# Design review of a nanobody against a PqqD family protein

The target was a PqqD family protein from a Rhodospirillaceae bacterium.

Target sequence: MQHGRLLRNFAQKNQRFIVSEKKTYSRNPAVTETDIDDELFLVEPESEEVFYMDTVSAGLWRLLEEPASFQDIISVYSAAFPDSDSKQIENDLRKALDDLLERGLALE

Starting nanobody, numbered sequentially along the chain: QVQLVESGGALVQPGGSLRLSCAASGFTGPPLFVRWYRQAPGKEREWVAGMRMSDSSTSYEDSVKGRFTISRDDARNTVYLQMNSLKPEDTAVYYCNVLSLSRYWGQGTQVTVSS

The two are predicted to dock like this:
């Protein structure tokens, strides 16, 4: 079994940022985006499927411009919406992230 | 409202040093990333360096590794780019960029490396 520390060191050499101990997510690089009247649409070019991003999913997509952990994403949303219930924010983000992953718009 | 103000750009001889500052205001919490970009005349804007704000981890474009260092001062809400051993090829407008729920840009600061 390969030691995880060695693999992380090689990944650090090949990435813009040091690989985190936390699980990170990233955009699928094949997906393109289009903004129409302040609404975000993502296009999977092979299937030509078009996905509308609601407000939560659009913010999540923007944060994934760089690989990001779920905890960091929650922290950004919680700071931006301090009057909202933090548990509800986490639940909404988990659903949105799982949807992006299921559709192949984001990668683990 | 959100503002990013870069400063510190100047004319400097090859081999010289400069420190750029990016002062941020109007954010309601820490951003996800703070990044430096640059744009030389006739070229596209290119990424130079970045910091993940949750753990201060950093990354650099290959041509600046070992010469440039990004750092932070949370008391001043400021991120710095220390540029050493400057070369004519580093001549560009340098931009601060913040990645949060939106992407924010400063207006840029001119760095010129020339004898």
């Amino acid at each position: 079994m390969q030691h995880g520390r060695l693999l992380r060191n090689f990944a650090q050499k090949n990435q813009r940022f040091i690989v985190s101990e936390k699980k990170t997510y990233s955009r699928n690089p094949a997906v393109t985006e289009t903004d129409i009247d302040d609404e975000l649409f993502l296009v999977e070019p092979e299937s030509e499927e078009v996905f509308y991003m609601d407000t939560v999913s659009a913010g999540l997509w923007r944060l994934l411009e760089e690989p990001a952990s779920f905890q960091d994403i929650i922290s950004v949303y919680s700071a931006a919406f301090p009057d909202s219930d933090s548990k509800q924010i986490e639940n909404d983000l988990r659903k949105a992230l799982d949807d992006l992953l299921e559709r192949g718009l984001a990668l683990e | 409202q959100v503002q990013l103000v870069e400063s510190g750009g100047a004319l400097v001889q090859p081999g010289g040093s400069l420190r750029l500052s990016c002062a941020a205001s109007g954010f309601t919490g820490p951003p996800l990333f703070v990044r430096w970009y640059r744009q030389a005349p006739g070229k596209e804007r290119e990424w130079v360096a970045g910091m993940r704000m949750s753990d201060s981890s950093t990354s650099y474009e290959d041509s600046v590794k070992g010469r440039f260092t990004i750092s932070r001062d949370d008391a001043r809400n400021t991120v710095y780019l220390q540029m050493n051993s400057l070369k004519p090829e580093d001549t560009a407008v340098y931009y601060c960029n913040v990645l949060s729920l939106s992407r924010y840009w400063g207006q840029g600061t001119q760095v010129t490396v020339s004898s």

All structures and binding outcomes here were computed by a model, and none was measured.

1. Binding of the nanobody, given R52V, was predicted to drop. Arg52 in the binder's CDR2 had hydrogen-bonded to the backbone of target Ile18, whereas valine only grazed target Asp72. The pose shifted, and binder Ser59 let go of target Arg16 while binder Ser54 found target Lys22. The position probably needed a long, polar side chain, and the starting design remained the running best.

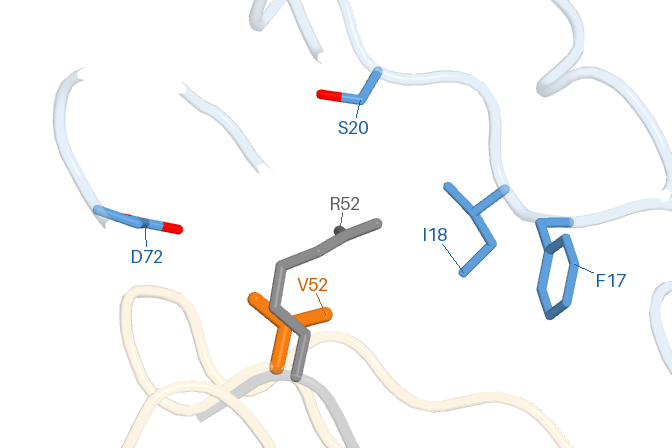
R52V is shown near target Ile18 and Asp72, with the old side chain gray, the new one orange and target residues blue. Only one of the repeated predictions is pictured each time, with dashes for its possible hydrogen bonds; a bond that most other predictions lack is treated as absent in the text.

2. Per the model, S54R probably did not alter affinity. The hydrogen bond from CDR2 Ser54 to target Asp72 gave way to salt bridges with target Glu21 and Asp72, plus packing against Gln71. Binder Arg52 paired with the same two acids but lost its bond to target Ile18. The gains and losses may have cancelled, and the mutation was not kept.

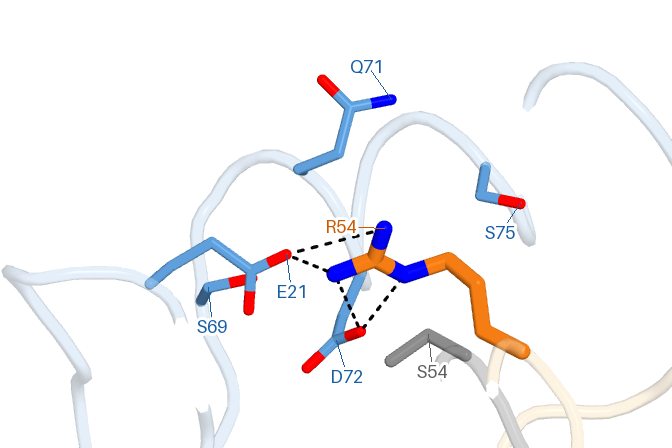
S54R is shown with target Glu21, Gln71 and Asp72.

3. My read on the prediction for S59N was that it probably made no real difference. Ser59 in CDR2 had bonded to the backbone of target Arg16 and rested against both Arg16 and Phe17. Asparagine held no lasting contact, and binder Phe33 and Trp47 also came away from that stretch, which suggested it contributed little. Serine stayed.

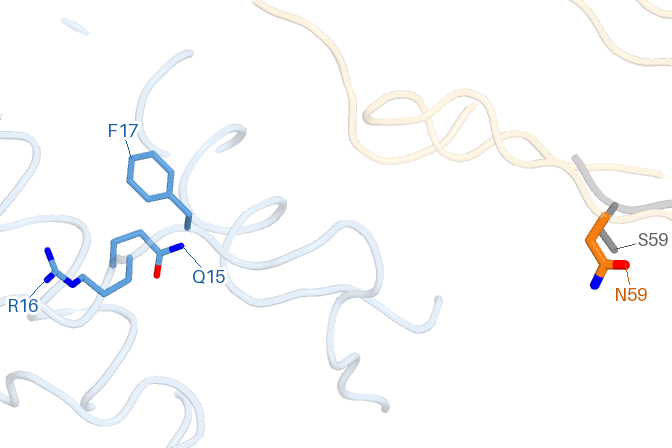
S59N is shown with target Gln15, Arg16 and Phe17.

4. Carrying L32N+S100Y, the modelled complex appeared far less stable than the running best. Leu32 in CDR1 had nestled among target Leu63, Ala68, Asp72 and Val76, while Ser100 in CDR3 only skimmed that patch. The mutant could not be placed reliably. A polar amide on a mostly hydrophobic surface and a bulky ring beside it were both plausible causes, but their effects could not be separated.

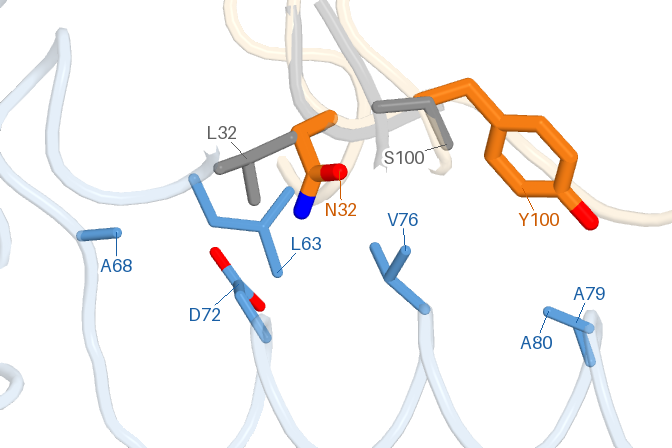
L32N+S100Y is laid onto the earlier design's pose, near target Leu63, Asp72 and Val76.

5. The predicted affinity of the L99P mutant, set against the running best, came out far behind. Leu99 in CDR3 had lain against target Glu65 and Glu66, and with proline no dependable pose emerged. Proline offers less packing surface and restricts the backbone, so it may also have distorted the loop.

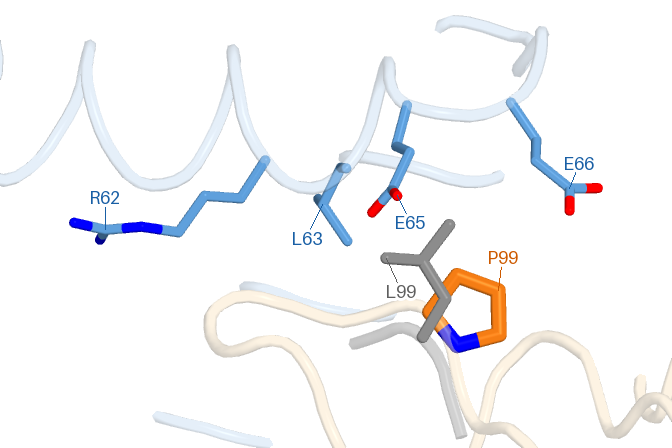
L99P is shown with target Leu63, Glu65 and Glu66.

6. For the S100I mutant, binding was expected to be much weaker than the running best's. Binder Ser100 made only glancing contact with target Leu63 and Val76. Although those neighbours are hydrophobic, isoleucine left the model without a convincing pose, suggesting that serine's small size or polarity mattered to CDR3.

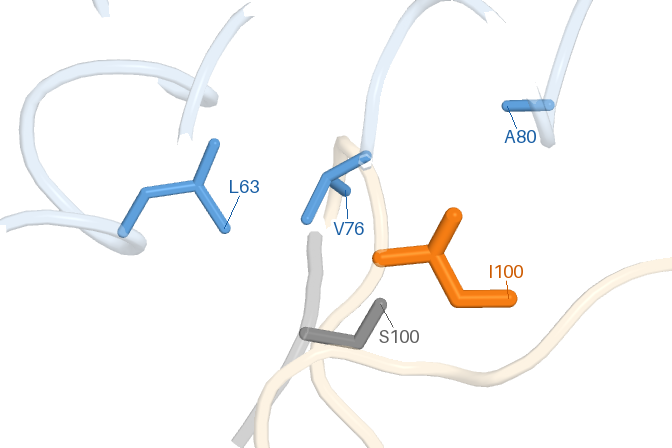
S100I is shown with target Leu63, Val76 and Ala80.

7. Given P30L+S100L, predicted binding dropped steeply. Pro30 in CDR1 and Ser100 in CDR3 had each just brushed target Val76, and the mutant's placement was too uncertain to read new contacts from. With so little direct contact to lose, altered loop shape was a possible cause, though neither mutation could be singled out.

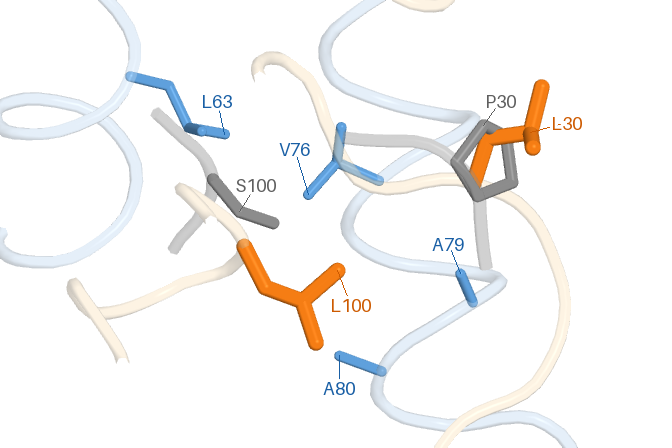
P30L+S100L is shown with target Leu63, Val76, Ala79 and Ala80.

8. Per the model, F33S+G50D probably boosted affinity, and this mutant became the running best. Phe33 in CDR1 had leaned on target Phe17 and Glu66, whereas serine hydrogen-bonded to Glu66. The pose shifted, and binder Arg52 left target Ile18 to form salt bridges with target Glu66 and Asp72 and a hydrogen bond to the Pro67 backbone. In CDR2, Gly50 had hardly reached target Phe17, and Asp50 now sat near the like charge of target Glu66. The pair may have helped by settling Arg52 between the target's acids despite that repulsion, but neither mutation was tested alone.

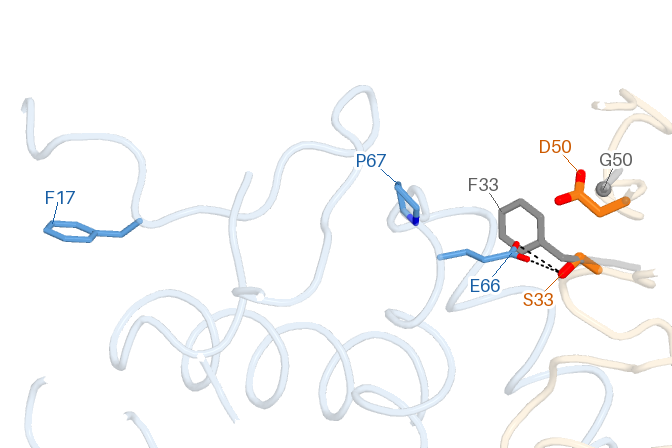
F33S+G50D is shown with target Phe17, Glu66 and Pro67.

9. With L32V+R52H, the computed complex looked much less stable than the running best. Binder Leu32 had covered target Leu63, Asp72 and Val76, and binder Arg52 had bridged target Glu66 and Asp72. No trustworthy pose was found. Both replacements are shorter, and histidine is mostly uncharged, so either could have undone an important contact.

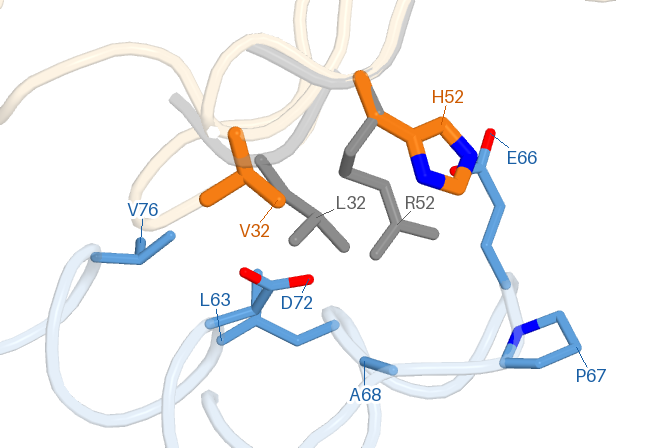
L32V+R52H is laid onto the earlier design's pose, near target Leu63, Glu66, Asp72 and Val76.

10. The modelled affinity of the L99R mutant came out far behind that of the running best. Where binder Leu99 had packed against target Glu65 and Glu66, arginine made a salt bridge to Glu66 and hydrogen bonds to the backbone of target Leu63, Glu66 and Pro67. However, binder Ser33 and Arg52 both lost their bonds to Glu66, and Arg52 lost target Pro67 too. The new arginine seemed to compete for partners that were already well served.

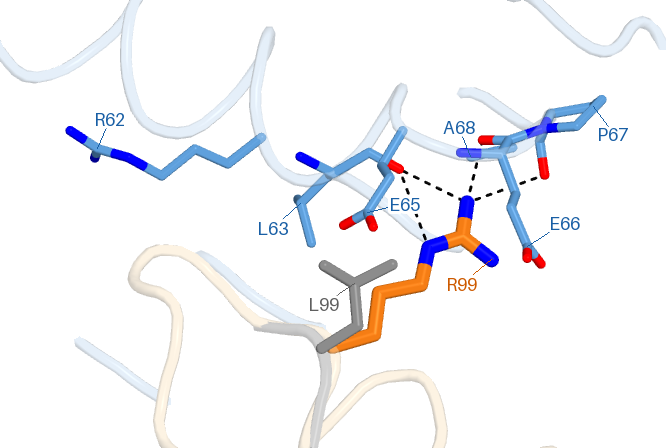
L99R is shown with target Leu63, Glu65, Glu66 and Pro67.

11. For L32V alone, binding was expected to be far weaker than the running best's. The model could not settle on a pose, so this mutation was damaging even with binder Arg52 intact. Valine is hydrophobic but shorter and branched closer to the backbone, and it probably could not reproduce leucine's fit against target Leu63, Asp72 and Val76.

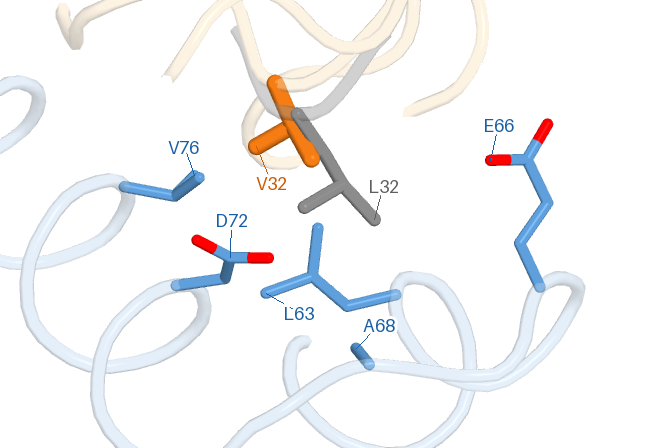
L32V is laid onto the earlier design's pose, beside target Leu63, Asp72 and Val76.

12. Binding, given L101I, was predicted to rise, and the mutation was carried forward. Leu101 in CDR3 had touched target Gly59, Leu63, Val76, Tyr77 and Phe81. Isoleucine kept the backbone hydrogen bond to target Arg62 and concentrated its packing on target Tyr77, Ala80 and Phe81. Binder Thr28 gained contact with target Pro82, as did binder Arg103 with target Arg62, while binder Ser54 lost its bond to target Asp72. The different branching may have seated the loop better against the aromatic end of the patch.

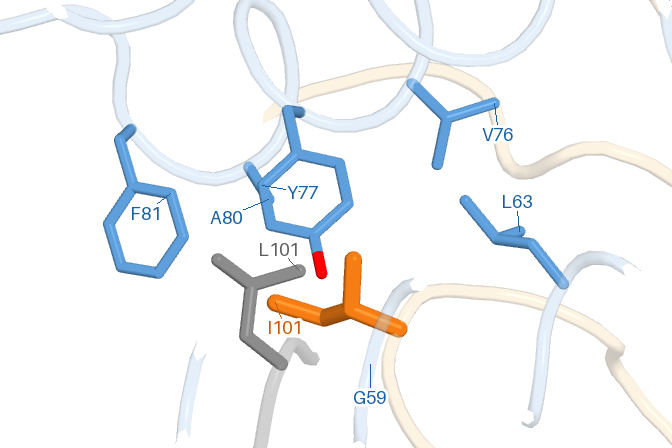
L101I is shown with target Leu63, Tyr77, Ala80 and Phe81.

13. My read on T28I+I101K was a probable large loss in predicted affinity. Thr28 in CDR1 had hydrogen-bonded to the backbone of target Ala79 and Ala80, and binder Ile101 had sat against target Tyr77 and Phe81. The mutant had no reliable pose. Removing the hydroxyl or bringing a charge to the aromatic patch could each have been responsible.

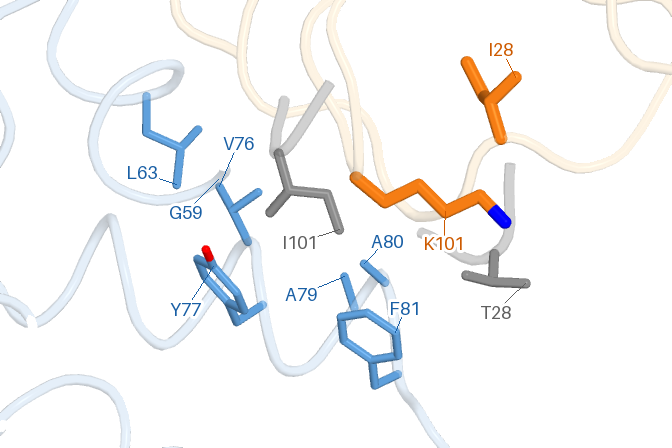
T28I+I101K is laid onto the earlier design's pose, near target Tyr77, Ala79, Ala80 and Phe81.

14. Carrying P30D+S57E, the predicted complex appeared far less stable than the running best. Binder Pro30 had lightly touched target Val76 and Ala79, Ser57 in CDR2 had no lasting partner, and neither new acid found one. The pose moved, costing binder Thr28 its hold on target Ala80 and Pro82, and binder Arg52 its salt bridge to target Glu66. The harm seemed indirect, perhaps from a looser CDR1 or extra negative charge facing an acidic target.

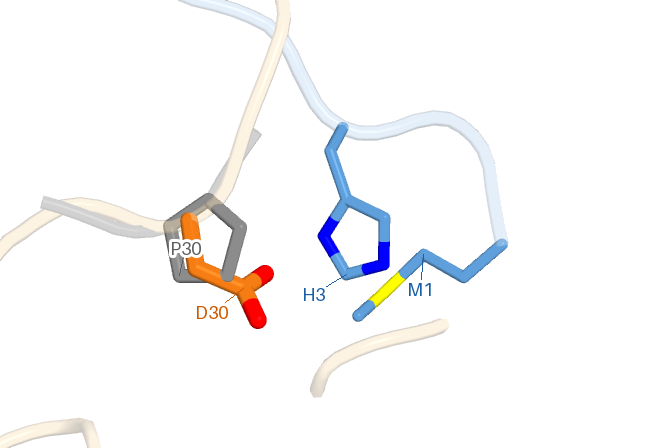
P30D is shown with the old binder laid onto the new pose, alongside target Met1 and His3.

15. The computed affinity of the R103V mutant came out ahead, making it the running best. Arg103 in CDR3 had formed salt bridges with target Glu33 and Glu65, but it also lay close to the positive charges of target Arg27 and Arg62. Valine only brushed target Arg62 and Glu65. Relief from repulsion may have outweighed the lost salt bridges on this surface of mixed charge.

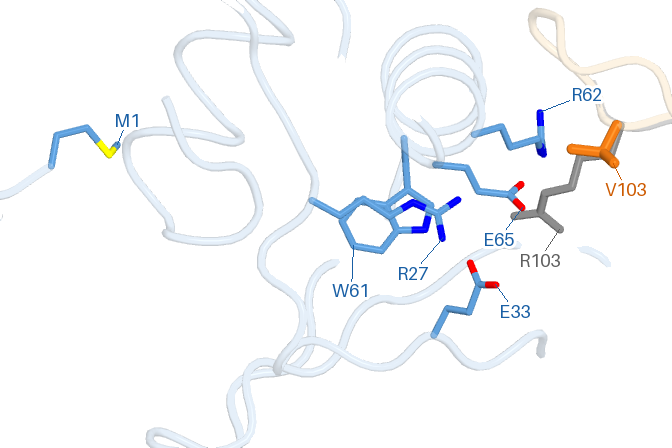
R103V is shown with target Arg27, Glu33, Arg62 and Glu65.

16. For the P31L mutant, expected binding was much weaker than the running best's. Proline and leucine at this CDR1 position both scarcely reached target Val76, so their own contacts did not explain the result. Binder Thr28 lost its bond to target Ala80 and its packing against Pro82, hinting that the proline had held the loop in shape.

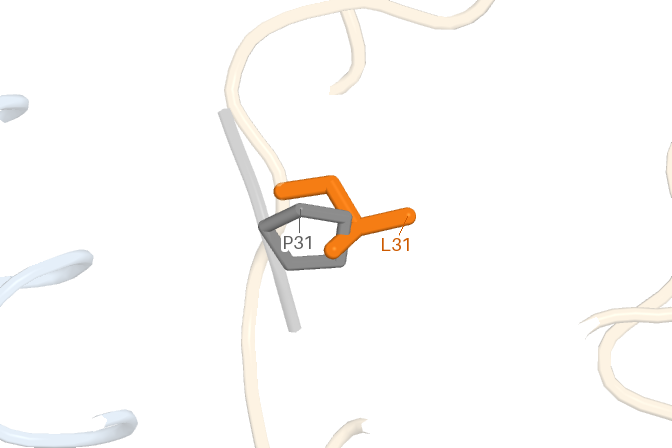
P31L is shown with no target residue close enough to be drawn.

17. Given P30F+S100Y, modelled binding dropped. Binder Phe30 stayed at the fringe of target Val76, much as proline had, while binder Tyr100 packed against target Val76 and Ala80, going beyond serine's faint contacts. Binder Ser54 regained target Asp72, but binder Arg52 came near the like charge of target Arg5, and binder Thr28 again lost target Ala80 and Pro82. The added packing apparently did not repay those costs.

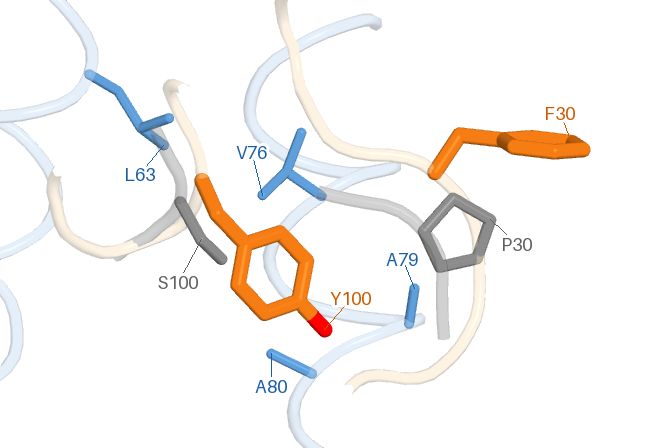
P30F+S100Y is shown with target Val76, Ala79 and Ala80.

18. Per the model, S100L probably lowered affinity sharply, and the running best stood. Unlike serine, leucine packed against target Val76 and Ala80. However, binder Thr28 traded its side-chain bonds to target Ala79 and Ala80 for a backbone bond to Ala79, and binder Ile101 lost its backbone bond to target Arg62. Bulk at position 100 seemed to displace its neighbours, consistent with the setback in every mutant that enlarged it.

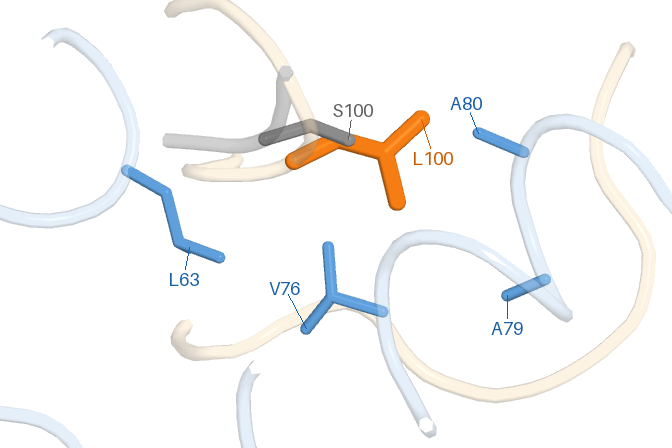
S100L is shown with target Leu63, Val76, Ala79 and Ala80.

The best design overall carried F33S+G50D+L101I+R103V. It was predicted to bind far better than the starting nanobody, and its interface was modelled with confidence.

Final sequence: QVQLVESGGALVQPGGSLRLSCAASGFTGPPLSVRWYRQAPGKEREWVADMRMSDSSTSYEDSVKGRFTISRDDARNTVYLQMNSLKPEDTAVYYCNVLSISVYWGQGTQVTVSS

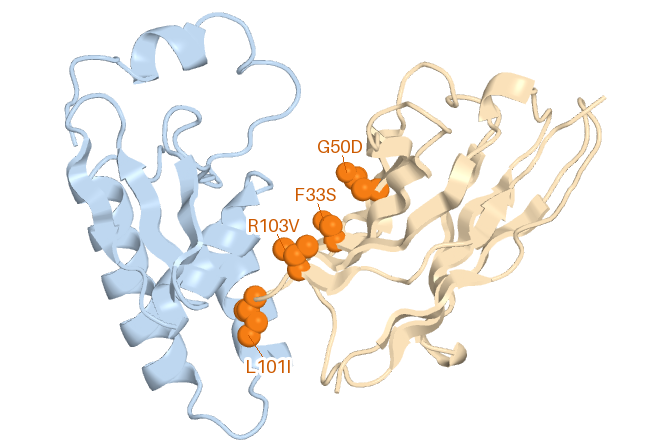
The whole final complex is shown with the target pale blue, the binder pale orange and the side chains that differ from the start as orange spheres.

The predictions favored a binder that served two patches on this target. At the acidic patch, binder Arg35 paired with target Glu65 and Glu66, and binder Arg52 bridged target Glu66 and Asp72. A small hydrogen-bonding Ser33, introduced together with Asp50, and an uncharged Leu99 completed the binder's side. The hydrophobic patch suited aliphatic side chains of particular shapes: binder Leu32 against target Leu63 and Val76, and binder Ile101 against target Tyr77 and Phe81. At its edge, the hydroxyl of binder Thr28 held the backbone of target Ala79 and Ala80.

Elsewhere on the binder, the predictions favored keeping Pro30, Pro31 and a small Ser100, and preferred valine to arginine at 103. They argued against shortening Leu32 or Arg52, enlarging Ser100, and putting proline or a competing arginine at 99. The case for Pro30 and Thr28, and against lysine at 101, rested only on double mutants. New contacts were a poor trade when they pulled Arg52 off the target's acids or Thr28 off its backbone partners.